# Designing a minibinder for a lipocalin-like protein

Our target is a lipocalin-like domain-containing protein from the Bacteroidota/Chlorobiota group.

Here is its sequence: MIFNLIISLIIITLNEDVEKENLVGNWERVCLENDALGFQISHCNFFGDREMFINEWNYIEMTYKNGERRFYDYSLDGDKLKIFHKYNEEVNTNITIDGDTLIIESKEIYNEMMNRKFEAEYNRVYFVRDN

And here is the starting binder: MSSDERLDELEAELRELISALKKGSERLQEIIEAGEEGGEPSREQLAHLRSIQASIRALFKRLKALPPSERKEALEDLAVKLDYSLDVALGEQE

Here is the predicted structure of the unmutated complex.
């Protein structure tokens, strides 16, 4: 009884809801980490290669270094961010905001080049709030 | 050549490319760690990873041309994972 209550409290404190007002804004990608093939690959030396603008009307605008822009609808439920891609593909993610750092983690990833969703052990994208 | 024989060849090619990515990624990480404050991967190392990605994309087209099957879908998934993992390693640089 008491043990189960303690575990429930720990789980609650580890799964912090994200307020939409804290998610809204401009974000710059700084790191990627992925394990889809049985080993980790990471790249953490980005310098503004991708900007993400998230607005309050459930819209994401991704701006790439070459000036290309891509747009996605999203929905936020607690710490769960669902991103809608082409052909009604959904990508389910969990997000954490720690000060000016946004971490988007998922086991579902969309490969834009090959227009195909896949599963990984984890995929983590790290963003820093831009101003 | 039968579809199964073609799938065997493509799977073997994919597994070689996965091994090449693992080696290339480890090499890049070693370079970054060794020159943390100013180190950069060489043009040759980046070109190697890009050539692997070009091979995967060519292989994916060969997969798509085969008749539908569960094994084809599994190999397509593997190719998609490999392509994305290369983008991670490359940092999608332009």
């Amino acid at each position: 009884m008491i043990f189960n209550l303690i575990i429930s409290l720990i789980i609650i404190t580890l799964n912090e809801d994200v307020e939409k007002e804290n998610l809204v804004g401009n974000w710059e990608r700084v790191c990627l980490e992925n394990d889809a093939l049985g080993f980790q690959i990471s790249h953490c030396n980005f310098f503004g290669d991708r900007e993400m603008f998230i607005n309050e009307w459930n819209y994401i605008e991704m701006t790439y270094k070459n000036g290309e822009r891509r747009f996605y609808d999203y929905s936020l439920d607690g710490d769960k961010l669902k991103i809608f891609h082409k052909y009604n593909e959904e990508v389910n993610t969990n997000i954490t905001i720690d000060g000016d750092t946004l971490i988007i983690e998922s086991k579902e990833i969309y490969n834009e080049m090959m227009n195909r969703k896949f599963e990984a052990e984890y995929n983590r994208v790290y963003f820093v709030r831009d101003n | 050549m039968s579809s199964d024989e073609r799938l065997d060849e493509l799977e073997a090619e994919l597994r070689e490319l996965i091994s090449a990515l693992k080696k290339g990624s480890e090499r890049l990480q070693e370079i970054i760690e060794a020159g943390e404050e100013g180190g950069e991967p060489s043009r040759e190392q980046l070109a190697h990873l890009r050539s692997i990605q070009a091979s995967i994309r060519a292989l994916f087209k060969r997969l798509k041309a085969l008749p539908p099957s569960e094994r084809k879908e599994a190999l397509e998934d593997l190719a998609v994972k490999l392509d994305y993992s290369l983008d991670v390693a490359l940092g999608e640089q332009e």

Every structure I describe, like every gain, loss or neutral effect, is a computational estimate rather than a measurement.

## Helix 2 and the ends of helix 3

We begin with R57N/A89M, compared with the reference, my term for the best design so far. Its predicted binding is far worse. In the starting binder, R57 on helix 2 rests against target M113, and the backbone of A89 on helix 3 hydrogen-bonds to target H43. Methionine may crowd that close approach, but the variant has no reliable pose in which to check.

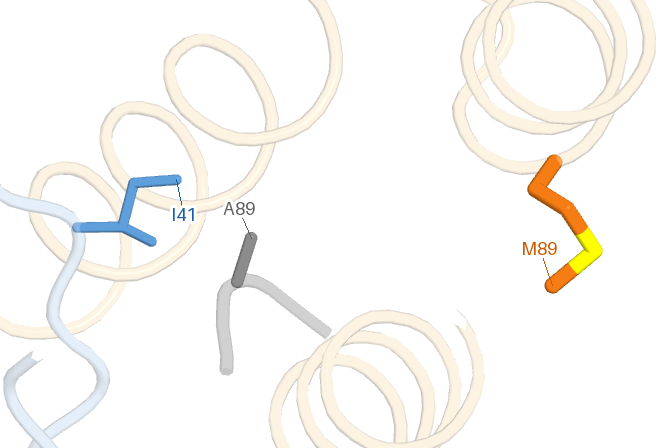
A89M is overlaid on the reference pose near target I41, with the old side chain gray, the new one orange and the target blue. In every panel, a dashed line is a polar contact in that particular model; the discussion ignores those that don't recur across predictions.

With F60L/E73F/A79G, modelled binding weakens sharply. Binder F60 lies against target M114, which binder A79 just brushes, while binder E73 makes a salt bridge and a backbone hydrogen bond to target R116. No convincing complex emerges afterwards. Phenylalanine cannot keep the salt bridge, and glycine may loosen helix 3, but we cannot separate these effects.

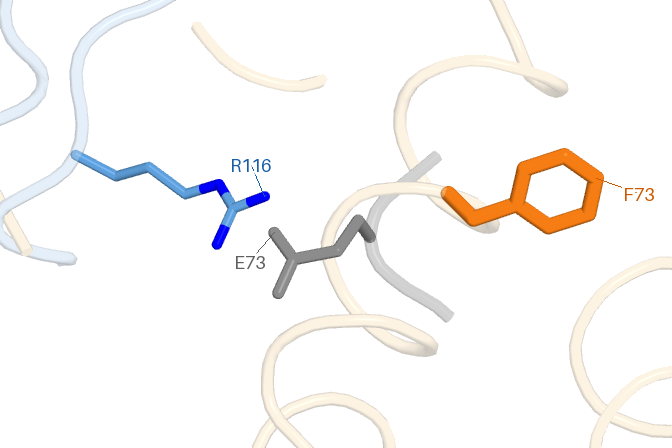
E73F is laid onto the reference pose beside target R116.

In this model, S25M/R57P/E94G appears to leave the binder much worse at binding. Binder S25 originally grazes target I41, binder E94 grazes target K65 and N66, and binder R57 meets target M113. The new placement is uncertain. I suspect the proline, which lacks the backbone hydrogen that a helix needs, though it is never tested alone.

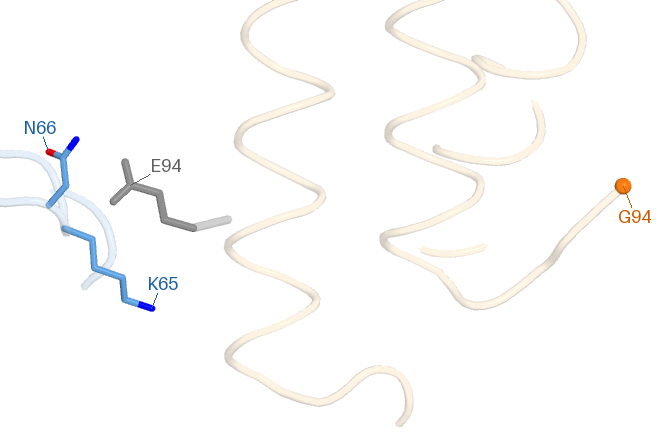
E94G is superimposed on the reference pose near target K65 and N66.

## The face of helix 3 and its neighbours

If D83H/Y84I is tested, it should come out far behind the reference. Look at what it replaces. Binder D83 hydrogen-bonds to target N111 and touches M114. Binder Y84 nestles among target N34, I109 and F118 and hydrogen-bonds to N123. We get no dependable pose, plausibly because isoleucine has neither tyrosine's reach nor its hydroxyl, although the histidine may contribute.

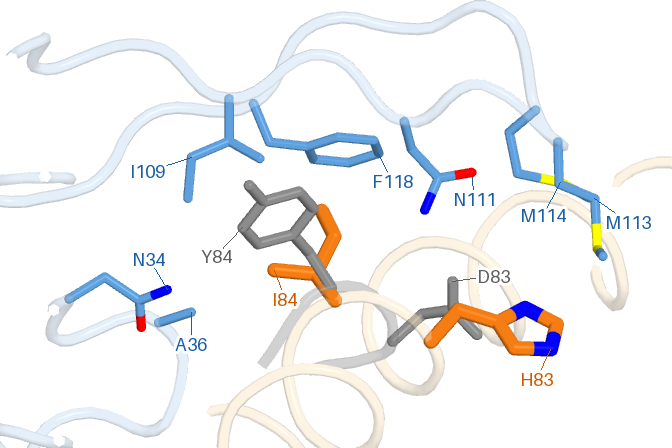
D83H/Y84I appears with target N34, I109, N111, M114 and F118 among the surrounding residues.

For I18V/I32L, both on helix 1, the prediction is weaker binding. Binder I18 leans on target F39, whereas the shorter valine holds no lasting contact. Binder position 32 has none either way. Helix 3 gains contacts with target R29, L32 and L37 but gives up others with N34, I41 and S42, so even conservative substitutions seem able to rearrange distant packing.

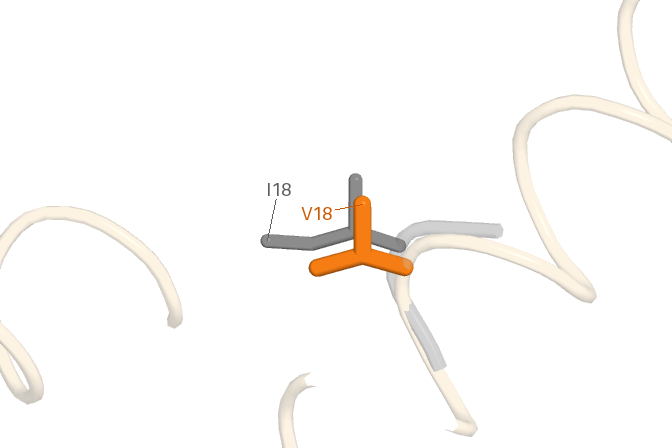
I18V is shown with the old binder laid onto the new pose and no target residue close enough to draw.

Introduced into the reference, D77E/S85V produces a large predicted loss in binding. Binder D77 pairs with target R116, and binder S85 sits just within reach of target N34, A36, L37 and I41. The variant cannot be placed with confidence. Since the charge is preserved, the trouble may be shape: a longer acid, or a branched side chain in a tight space.

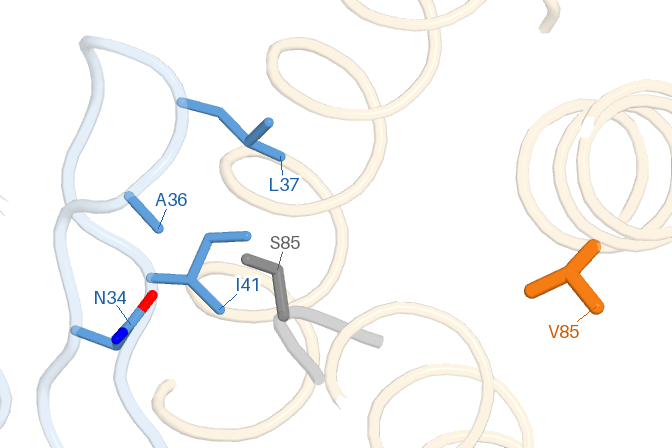
S85V is overlaid on the reference pose among target N34, A36, L37 and I41.

Next we compare V88F/E92Y with the reference, and its computed binding is far worse. Binder V88 fits against target L32, N34, I41 and S42; phenylalanine keeps L32 but otherwise meets R29, V30, C31 and H43. At binder position 92, salt bridges to target R29 and R50 give way to packing against F47. The pose shifts and, despite some new contacts, binder Y84 loses its hydrogen bond to target N123. The added bulk may be unseating the helix.

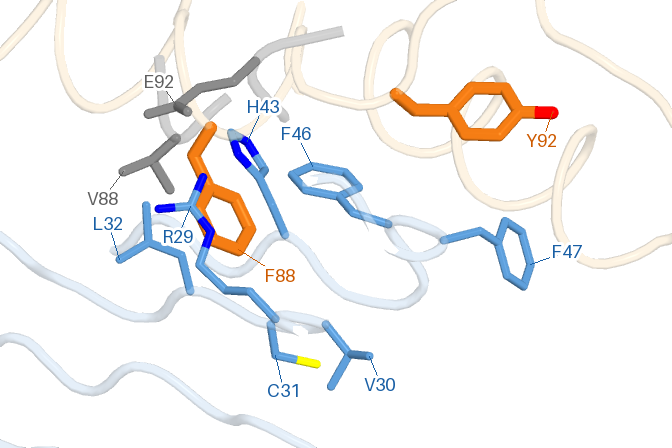
V88F/E92Y is shown with target R29, V30, C31, L32, H43, F46 and F47.

With D77E/S85M, predicted binding falls steeply. We are again altering the partner of target R116 and the small serine near target L37, and again no clear pose results. Both larger replacements for binder S85 come with D77E, so we cannot tell which position is responsible.

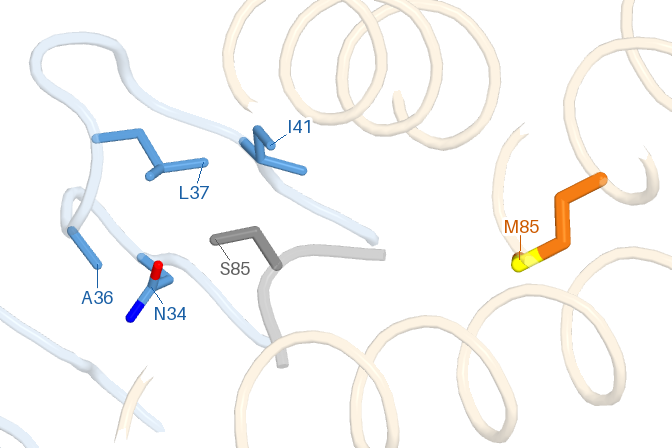
S85M is laid onto the reference pose among target N34, A36, L37 and I41.

In this model, E76V/K81M appears to make a much poorer binder. Binder E76 forms a salt bridge with target R116, and binder K81 lies along target A36 and F118. The variant's position is unresolved. Methionine could mimic lysine's hydrocarbon stem, but both charges vanish, and valine suits helices poorly.

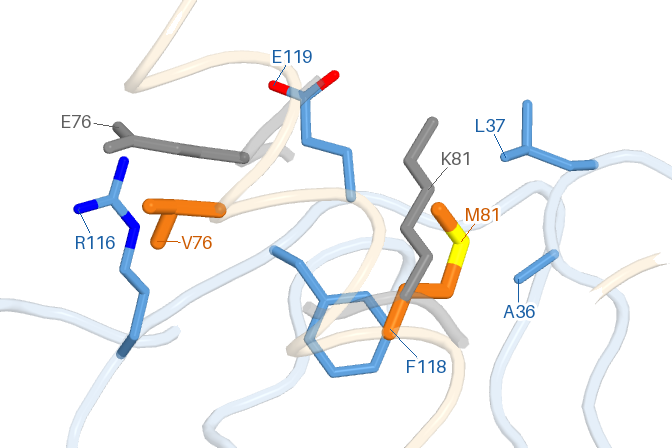
E76V/K81M appears beside target A36, L37, R116, F118 and E119.

## The binder's tail and the patch around target M114

If E73D/E94K is tested, it should come out ahead of the reference. Binder D73 keeps the backbone hydrogen bond to target R116 but loses the salt bridge. In the tail, K94 replaces a glancing contact with a salt bridge to target E68, despite the like charge of target R70 nearby. Binder Q93 also gains hydrogen bonds to target R29 and packing against L32. A better seated tail may explain the gain, and we carry both substitutions forward.

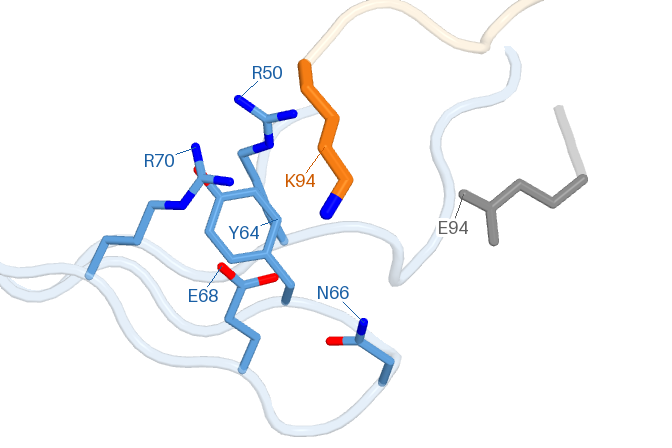
E94K is shown near target R50, Y64, N66, E68 and R70, with the old binder laid onto the new pose.

F60M/D83V is predicted to make this new reference bind better. Curiously, both binder positions lose their packing against target M114, and position 83 loses its hydrogen bond to target N111. Neither new residue touches the target consistently. Binder S25 gains a hydrogen bond to the backbone of target Q40, but the contacts do not really explain the improvement. This design becomes our reference.

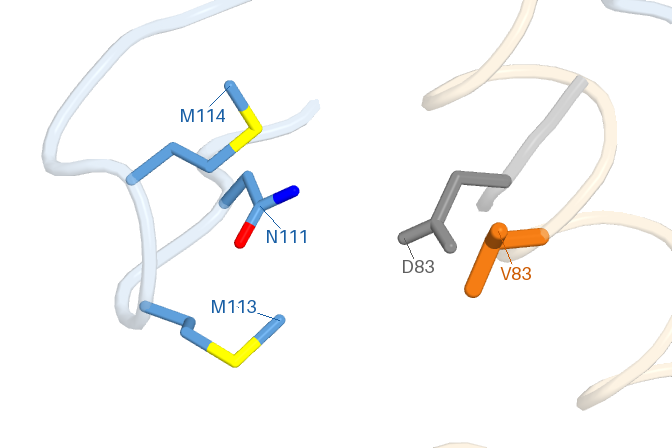
D83V appears with target N111, M113 and M114.

## Helix 1 and the loop around target F39

Introduced into that reference, I18V/K22E produces a large loss in computed binding. Binder I18 now touches target L37 and F39, while valine reaches only F39. Binder position 22 stays against F39 despite its reversed charge, and binder S85 picks up L37. Both designs containing I18V fall behind, which suggests that reach matters here, though neither isolates it.

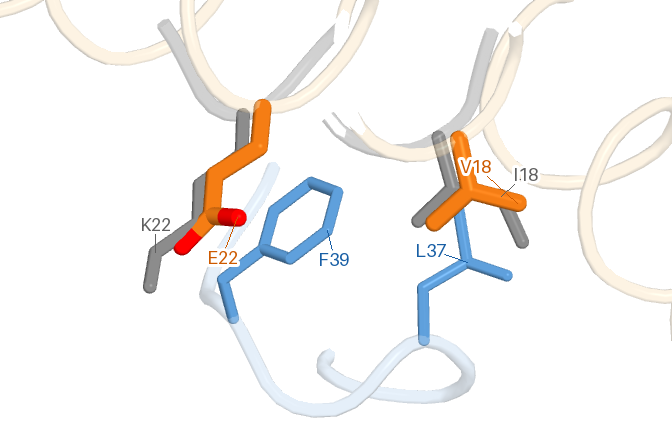
I18V/K22E is shown against target L37 and F39.

Set against the reference, K22R/L82E is also predicted to bind far worse. Binder K22 rests on target F39, and binder L82 skims target L37. We have no trustworthy pose for the variant. Putting a carboxylate beside this greasy loop could be costly, as could arginine's bulkier tip.

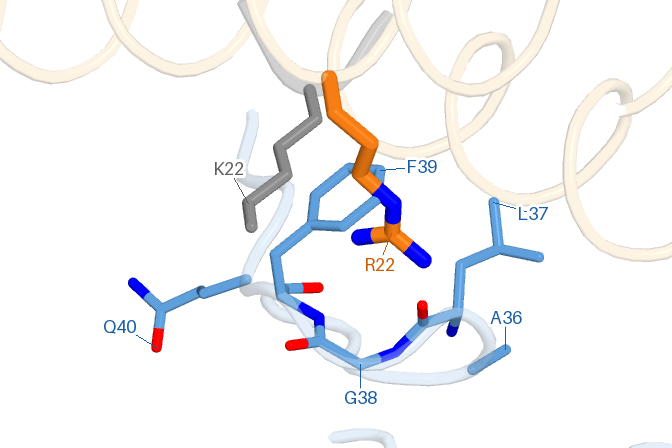
K22R is overlaid on the reference pose beside target A36, L37, G38, F39 and Q40.

## The binder's loops near target R29 and H43

With P41A/Q93D/K94Q, modelled binding improves. Binder D93 exchanges hydrogen bonds to target R29 for salt bridges to R29 and R50, keeping its L32 contact and backbone bond to R50. Binder K94, which in the current reference meets target R50 and Y64, becomes a glutamine hydrogen-bonded to target R70. Binder position 41 makes no stable contact before or after.

Elsewhere, binder E37 and G91 gain hydrogen bonds to target N45 and H43, respectively, while helix 1 sheds contacts with target F39 and Q40. My inference is that a more negative tail suits this arginine-rich surface. All three substitutions join the reference.

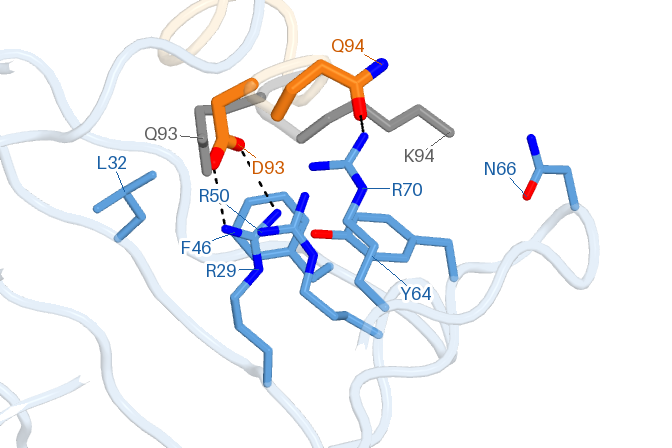
Q93D/K94Q appears with target R29, L32, F46, R50, Y64, N66 and R70.

In this model, V88R/D93Q appears to leave binding much weaker. Binder V88 sits against target L32 and I41, and binder D93 pairs with target R29 and R50. No settled pose survives. The design puts a long, charged side chain in a hydrophobic spot and removes an acid beside the arginines, and either could hurt.

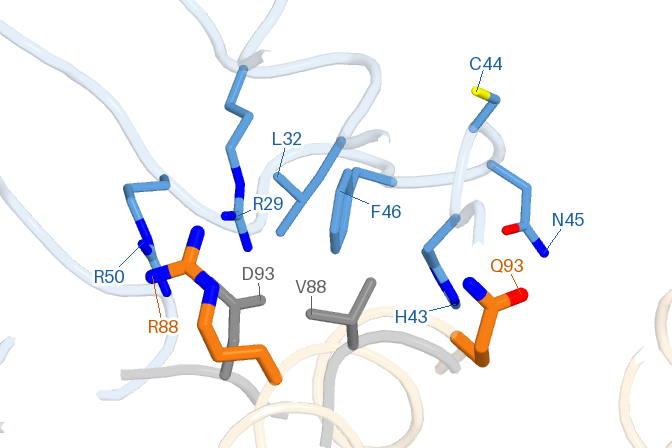
V88R/D93Q is laid onto the reference pose near target R29, L32, H43, C44, N45, F46 and R50.

If E37P/A89G is tested, we expect it to finish far behind the reference. Binder E37 touches and hydrogen-bonds to target N45, while the backbone of binder A89 bonds to target H43. The new arrangement is uncertain. Proline removes a polar side chain and constrains the loop, and glycine may fray the end of helix 3.

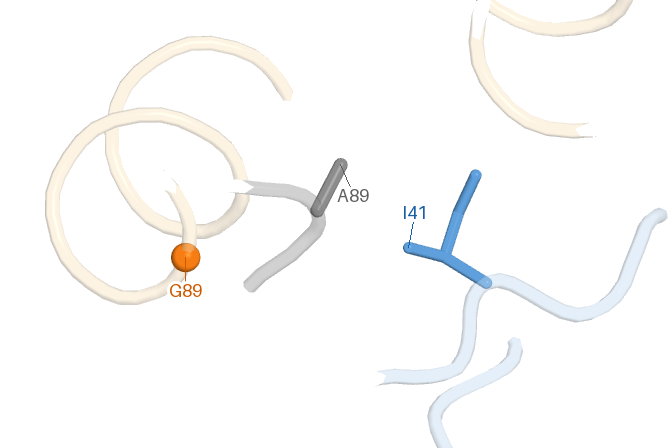
A89G is superimposed on the reference pose beside target I41.

## Helices 1 and 3 near target S42 and F118

For Q29E/L78M, the prediction is essentially unchanged binding. Binder position 29 only brushes target S42, and binder position 78 only brushes target L37, both before and after. Such peripheral sites probably have room for these modest changes. We keep the existing reference.

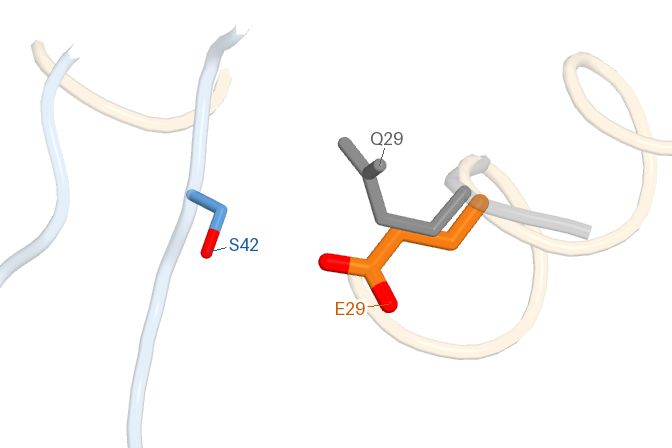
Q29E is shown next to target S42.

Introduced into the reference, Q29L/Y84T produces a large predicted drop in binding. Of binder Y84's contacts with target N34, I109, F118 and N123, threonine retains only F118. Binder position 29 moves from the edge of target S42 onto F39, and the whole binder sits differently. This fits the idea of tyrosine as an anchor, although the leucine may also encourage the move.

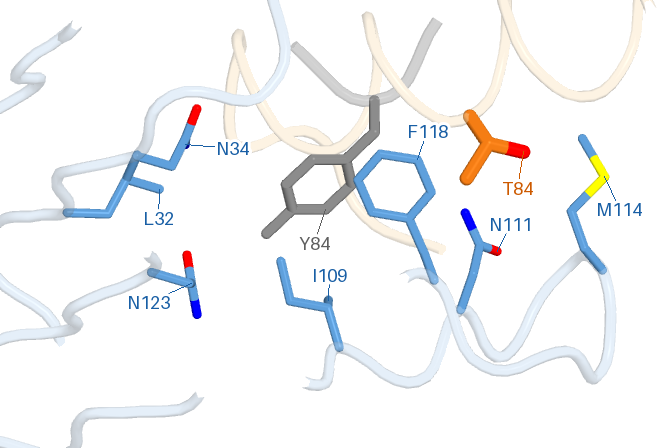
Y84T appears among target L32, N34, I109, N111, M114, F118 and N123.

Now we compare D77N/K81E/Q94E with the reference, and its computed binding is far worse. Binder D77 pairs with target R116, binder K81 lies across target A36, L37 and F118, and binder Q94 hydrogen-bonds to target R70. The variant yields no reliable complex. Asparagine cannot form the salt bridge, and an acid at position 81 may be repelled by target E119. Any effect of Q94E is hidden in the combination.

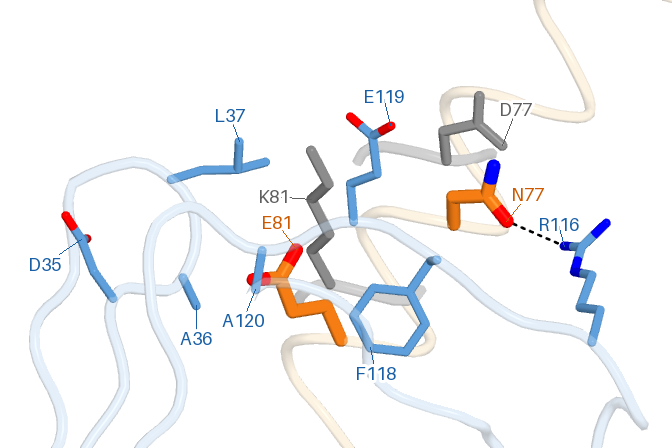
D77N/K81E is shown with target D35, A36, L37, R116, F118, E119 and A120.

## The whole interface

Our best design therefore carries P41A/F60M/E73D/D83V/Q93D/E94Q relative to the start, and it is predicted to bind far better.

Here is its sequence: MSSDERLDELEAELRELISALKKGSERLQEIIEAGEEGGEASREQLAHLRSIQASIRALMKRLKALPPSERKDALEDLAVKLVYSLDVALGEDQ

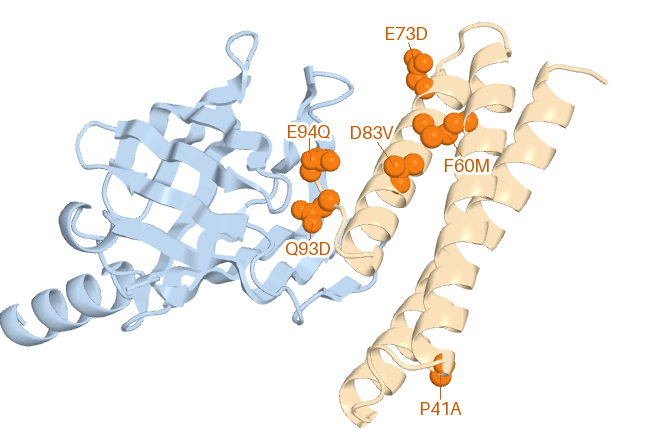
The final complex has the target in pale blue and the binder in pale orange, with side chains that differ from the start as orange spheres.

So what does this target want? Every design changes several residues at once, so my answers for single positions are inferences.

Along binder helix 3, the predictions favor a compact hydrophobic V80 against target M114 and F118, and another, V88, against target L32 and I41. Between them, binder Y84 supplies an aromatic ring and a hydrogen bond to target N123. They also favor an acid at binder position 77 for target R116, the long stem of lysine at 81, and small residues at 85 and 89.

On binder helix 1, they favor I18, L21 and K22, with enough hydrocarbon to cover target L37, F39 and I41. In the binder's loops, the preference turns polar: E37 for target N45, D93 for target R29 and R50, and Q94 for target R70.

The predictions argue against bulk or charge at binder position 88, shrinking positions 18 or 84, and introducing proline or glycine into the helices. What they favor is a well-preserved helical face, with an acidic, hydrogen-bonding tail laid against the target's arginines.